Q: The target is a STAS domain-containing protein from Desulfosarcina, possibly just one domain of it, and the binder is a nanobody.

Target sequence: MARNFRVCAKEIDKQSLALKLFGDFDASSACELIHVLTEIVQKYYKVVIDTDGLITINMFGLDVFHPRMNRLNKKRTNIEITGRFSDAFLEA

Starting nanobody: QVQLQESGGGLVQAGGSLRLSCAASGRTSDIFTMGWFRQAPGKEREFVAAISLLLGSTNYADSVKGRFTISRDNAKNTVYLQMNSLKPEDTAVYYCAASNFIYGLDDFEYWGQGTQVTVSS

Where do they meet?

A: The site combines a target strand, R6 to E11, with a helical face, E32 to K43, and nearby residues such as F5 and L17. The nanobody's CDR3 pairs with the strand through backbone hydrogen bonds, CDR1 lies by the strand's far end, and CDR2 rests on the helix. Numbering is sequential along each chain, without an antibody scheme. Every structure and outcome here comes from computer prediction, with nothing measured in an assay.

Q: Each trial alters the parent, the best nanobody so far. What does S29A+F32M+F101Y do?

A: Predicted binding is greatly reduced. In CDR1, A29 loses touch with target E11, and M32 keeps target A9 but gives up L17. In CDR3, Y101 retains the phenylalanine's contacts, so the weakened CDR1 contacts are a plausible cause.

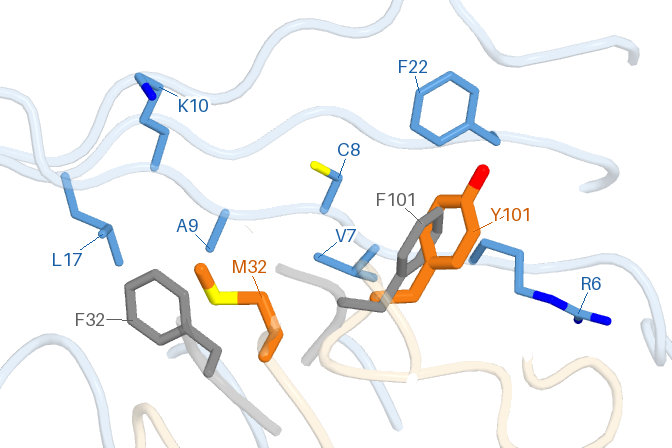
F101Y and F32M by target R6 to K10, L17 and F22, with old side chains gray, new ones orange and target residues blue. The close-ups each come from a single predicted structure, whose polar contacts are dashed; the discussion ignores those that don't recur across predictions.

Q: And L54V+L55F+Y103R?

A: The set is predicted to be very harmful, and no reliable pose emerges. The CDR2 leucines had covered the target helix, while Y103 lay against target F5, V7 and E32. Arginine may suit that partly hydrophobic patch poorly, but the CDR2 substitutions could equally be responsible.

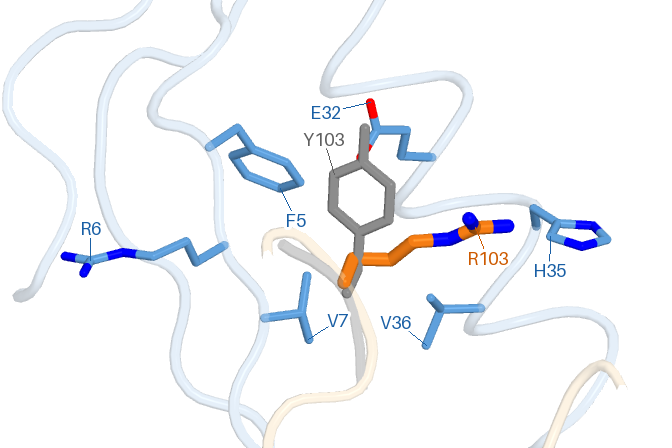
Y103R with target F5, V7, E32 and V36.

Q: What about F32W alone?

A: Predicted binding is essentially unchanged. The larger ring keeps target A9 and L17 and also reaches Y44. There appears to be room for it, though the added contact brings no clear benefit.

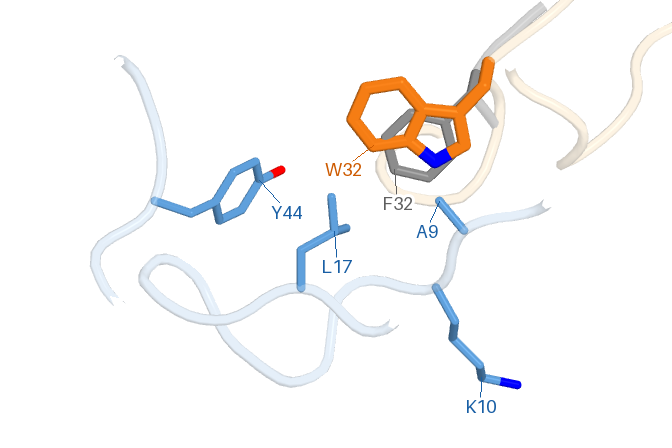
F32W with target A9, L17 and Y44.

Q: How does I102W+Y103Q+G104M fare?

A: Predicted binding is sharply reduced, with no dependable placement. Binder I102 and Y103 had both hydrogen-bonded through their backbones to target V7. Enlarging their CDR3 stretch at 102 and 104 could crowd that pairing, and glutamine offers less hydrophobic surface than tyrosine.

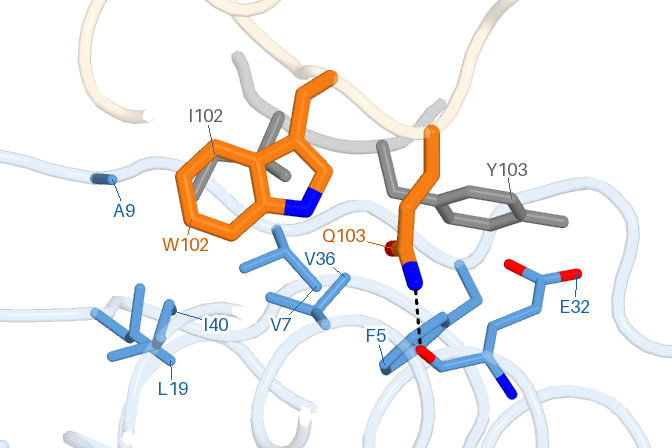
I102W and Y103Q with target V7, A9, E32 and V36.

Q: What follows from S29R+F101Y+G104D?

A: This is predicted to be very harmful. R29 only grazes target E11, Y101 loses target V7 and F22, and binder Y103 loses its backbone bond to V7. Binder D107 gains a salt bridge to target R6, which apparently cannot offset the loosened strand pairing.

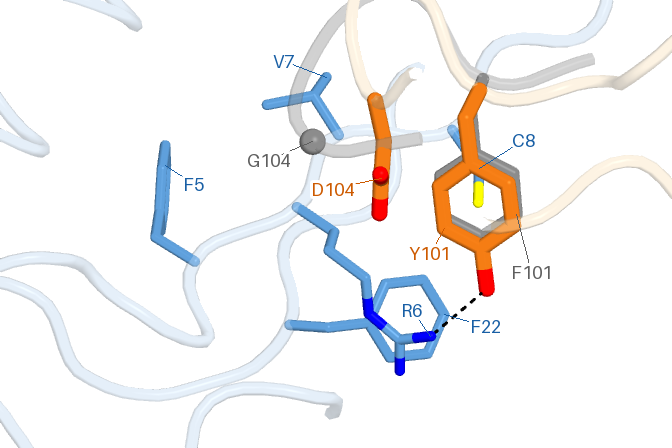
F101Y and G104D with target R6, V7, C8 and F22.

Q: And D30Q+F32L+D106E?

A: Predicted binding is much reduced, and the pose shifts. Q30 loses both the contact with target K10 and the hydrogen bond to E11's backbone, perhaps because it is too long. L32 trades target L17 for C8, E106 makes no lasting contact, and binder L54 leaves target I40 and K43.

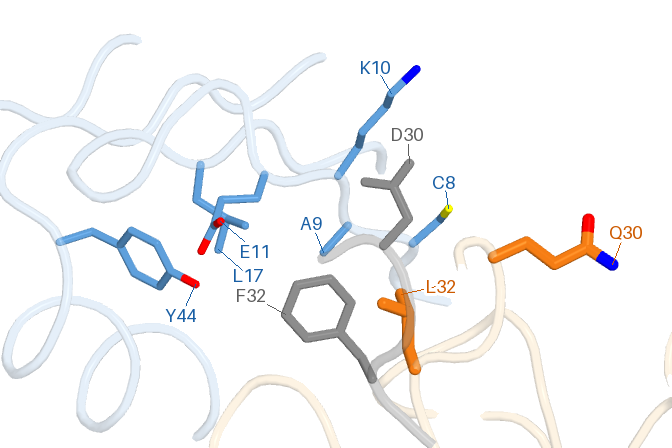
F32L and D30Q with target A9, K10, E11 and L17.

Q: What does R27E+S29H+N100L give?

A: A large reduction in predicted binding, and no trustworthy pose. R27E should remove the like-charge pairing with target K10, but any benefit is hidden. Binder N100 had bonded backbone to backbone with target A9; leucine could in principle do the same, so the contacts leave the loss unexplained.

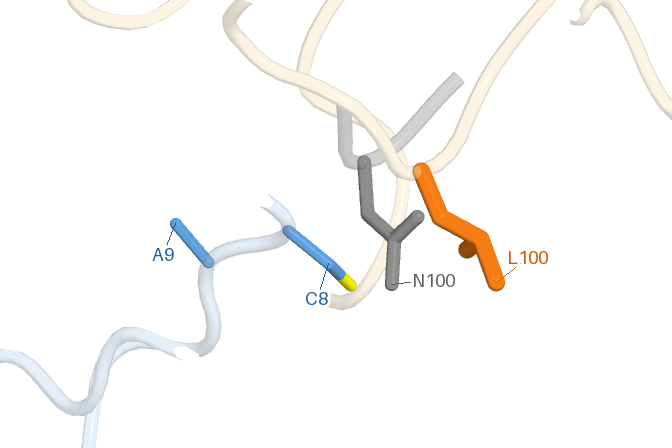
N100L with target C8 and A9.

Q: And S29Y+N100L+Y103W?

A: This too is predicted to be very harmful, leaving the nanobody's placement uncertain. N100L recurs, which makes it suspect, but larger rings also arrive beside target E11 and V7, so the blame cannot be assigned.

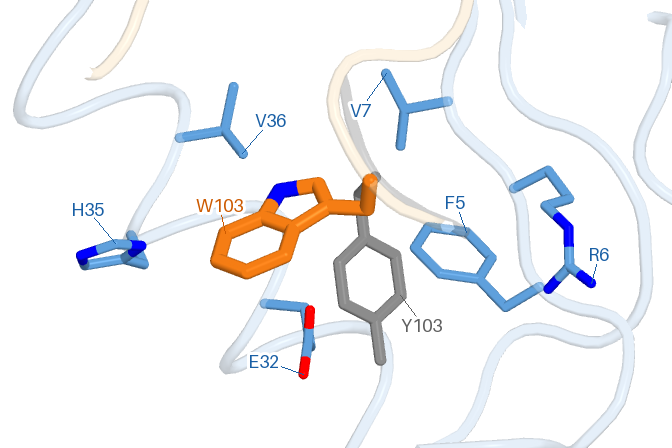
Y103W with target F5, V7, E32 and V36.

Q: How about I102V+F108Y+E109D?

A: It is predicted to be harmless, without a gain. V102 keeps the backbone bond to target V7 and rests against that residue, though it loses A9 and V36. Binder positions 108 and 109 stay clear of the target. The starting design remains the parent.

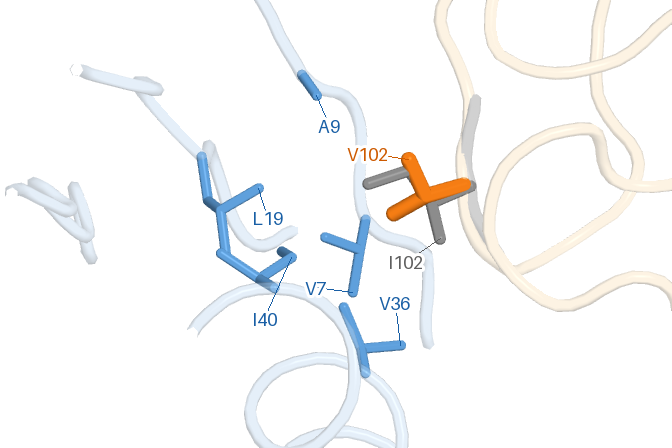
I102V with target V7, A9 and V36.

Q: What happens with D30N+F101I+Y103L?

A: Predicted binding is improved, and this becomes the parent. N30 preserves the aspartate's contacts with target K10 and E11. I101 touches only target C8, while L103 keeps the V7 backbone bond and trades target F5 for V36. Leucine may fit better between strand and helix, though the three contributions cannot be separated.

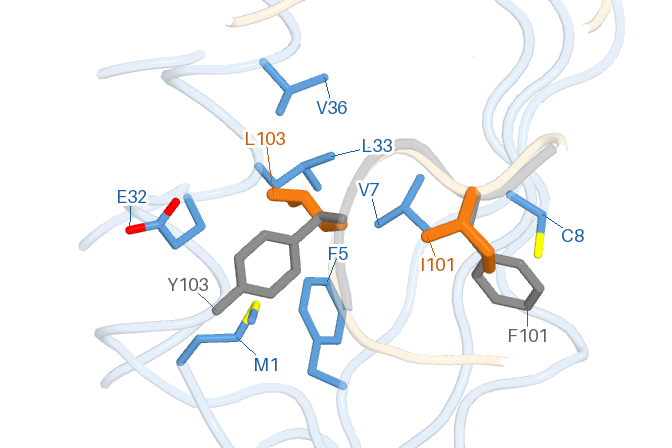
Y103L and F101I with target V7, C8, E32 and V36.

Q: From there, F32Q+I101V+D106G?

A: Predicted binding is reduced. Polar Q32 loses target L17, the shorter V101 merely brushes target C8, and G106 gives up the salt bridge that D106 makes to target R6 in this parent. Any of these could contribute.

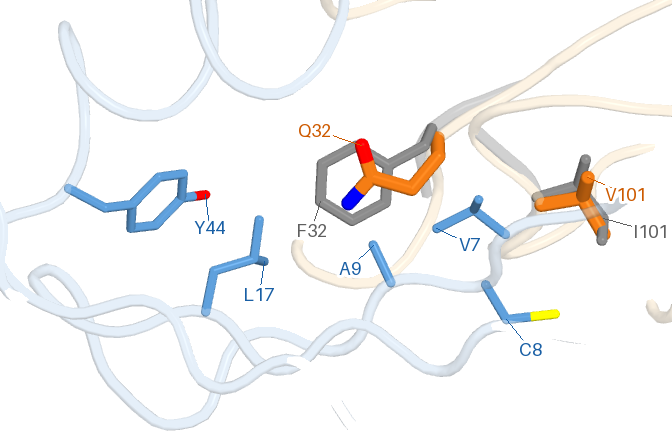
F32Q and I101V with target C8, A9 and L17.

Q: And F32W on this parent?

A: Here it is predicted to be helpful, and it is carried forward. W32 touches target A9 and L17, as phenylalanine did, while binder L54 moves from target K43 to V36 and binder L103 gains target F5. The benefit may come from this resettling. Since the same substitution was neutral earlier, its value depends on the surrounding sequence.

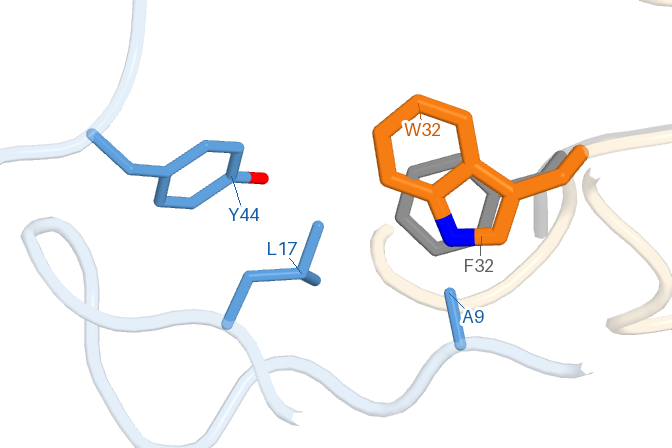
F32W with target A9, L17 and Y44.

Q: What about N30D+L103Y+F108Y?

A: Predicted binding is greatly reduced. D30 keeps its bond to target E11 but loses K10, Y103 loses target V36, and binder I102 loses side-chain contact with target V7. Y108 stays off the interface and was tolerated earlier, which points toward the two reversions.

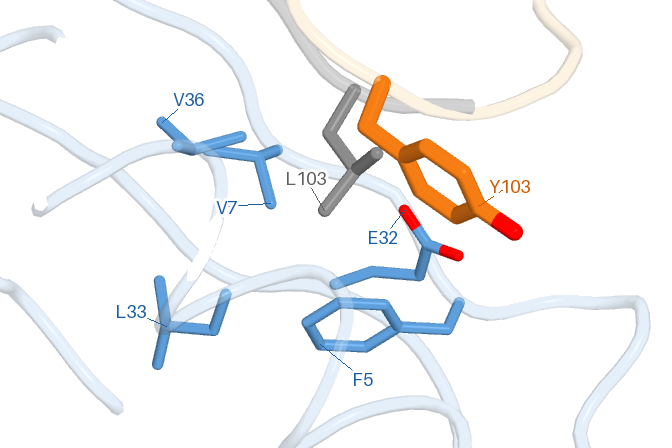
L103Y with target F5, V7, E32 and V36.

Q: How does S29E+S99N+L105F turn out?

A: The combination is predicted to be helpful and becomes the parent. E29 lies more fully against target E11 than serine did, despite their like charges. N99 has no stable target contact, and F105 only skims target R6, as leucine did. These contacts do little to explain the gain.

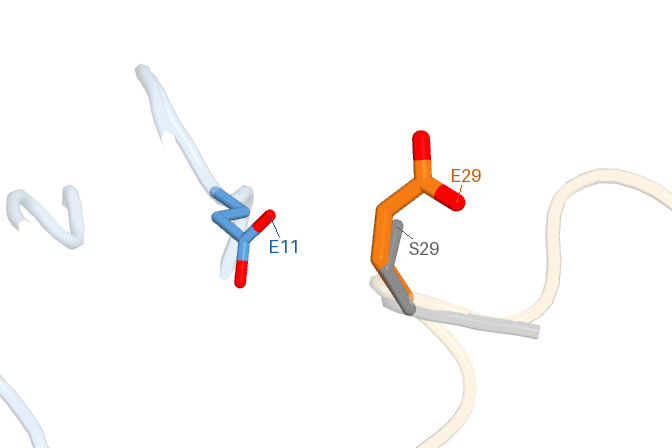
S29E with target E11.

Q: And L103W alone?

A: Predicted binding is sharply reduced. Tryptophan keeps most of leucine's contacts and adds a hydrogen bond to target E32, but loses M1. Meanwhile binder L54 loses target V36, and binder L55 loses target H35. The bulky ring may disturb how CDR2 sits on the helix.

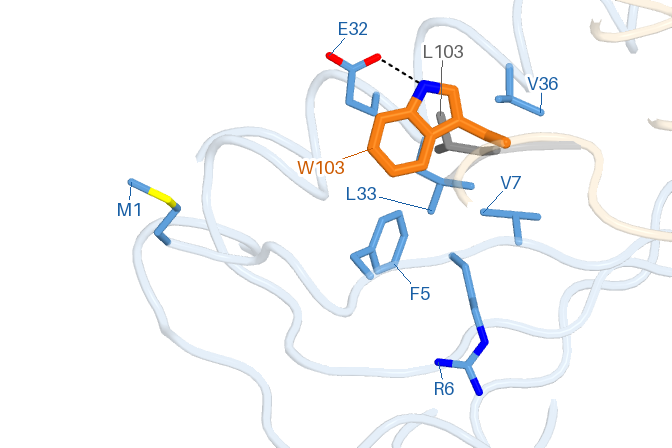
L103W with target M1, F5, V7, E32 and V36.

Q: What does I102Y do?

A: It is predicted to be very harmful. Tyrosine retains isoleucine's contacts and reaches target I40, but binder L54 loses I40 and binder L103 loses target V36. The ring seems to gain contact at its neighbours' expense, suggesting limited room between strand and helix.

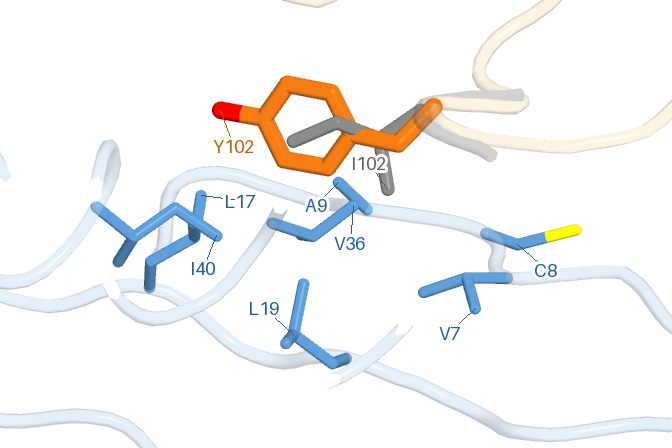
I102Y with target V7, A9, V36 and I40.

Q: And E29R+L103F+G104I?

A: Predicted binding is much reduced, with no credible pose. The charge beside target E11 is reversed, an aromatic ring replaces the leucine beside target V7 and V36, and a branched side chain replaces glycine near target F5 and R6. Crowding in CDR3 is plausible but not isolated.

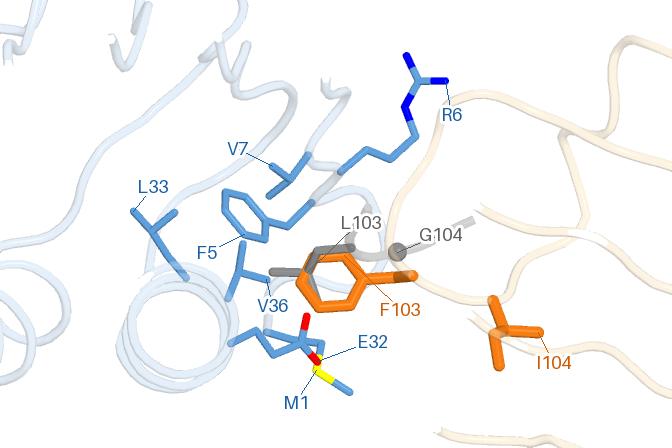
L103F and G104I with target F5, R6, V7 and V36.

Q: What comes of L54Y+N100V+D106Y?

A: It is predicted to be very harmful, and the complex cannot be modelled with confidence. Binder L54 had nestled against target V36, E39 and I40, where tyrosine may be too large. D106Y removes the charge that paired with target R6, and N100V alters the strand-pairing segment.

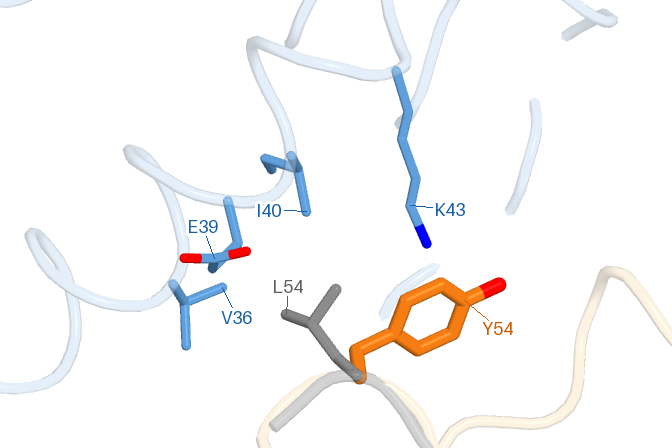
L54Y, laid onto the parent's pose, with target V36, E39, I40 and K43.

Q: And E29S+N30D+I101F?

A: Predicted binding is reduced. S29 still meets target E11, but D30 loses the hydrogen bond there. F101 regains target R6, V7 and F22, while binder I102, L103 and D106 each lose a contact. Broader contact at 101 does not make up for the rest of these changes.

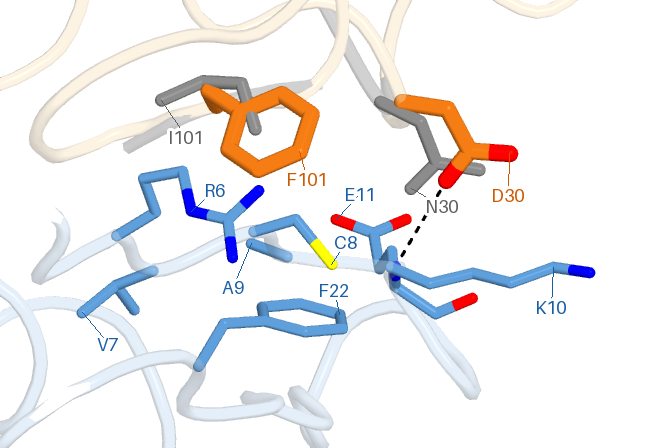
I101F and N30D with target R6 to E11 and F22.

Q: Which design is best overall?

A: The one carrying S29E+D30N+F32W+S99N+F101I+Y103L+L105F. Its predicted binding is greatly improved over the start, and its interface is modelled with confidence.

Final sequence: QVQLQESGGGLVQAGGSLRLSCAASGRTENIWTMGWFRQAPGKEREFVAAISLLLGSTNYADSVKGRFTISRDNAKNTVYLQMNSLKPEDTAVYYCAANNIILGFDDFEYWGQGTQVTVSS

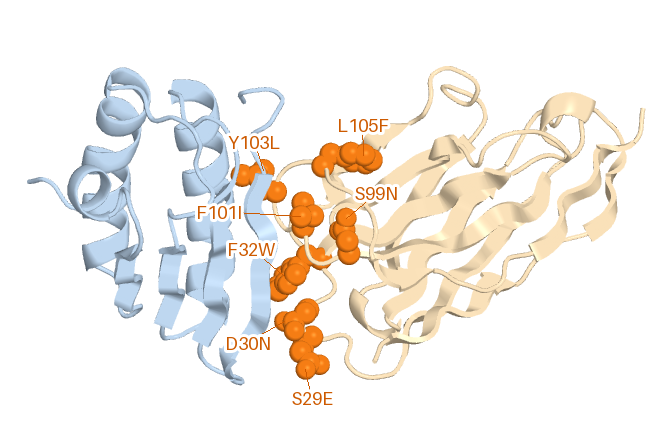
The final complex, with the target pale blue, the binder pale orange and side chains that differ from the start as orange spheres.

Q: What does this target want from a binder?

A: The predictions favor a CDR3 that pairs its backbone with the target strand, binder N100 with target A9 and binder 102 and 103 with target V7. They favor aliphatic side chains there: isoleucine at 101 against target C8, isoleucine at 102 (valine was tolerated on the starting design), and leucine at 103 among target F5, V7, E32 and V36. Tyrosine at 102 and tryptophan at 103 are the clearest things to avoid, since each is predicted to be very harmful by itself.

In CDR1, the predictions favor tryptophan at 32 by target A9, once the rest of the interface suits it. The best design also has asparagine at 30, bonding to the backbone of target E11, and glutamate at 29, though neither was tested alone.

They also favor keeping the binder's L54 and L55 on the helix, D106 opposite target R6, and N100 and G104 as they are, although those positions changed only in combinations. Extra contacts from a larger side chain are a poor guide here, because they can come with losses at neighbouring positions.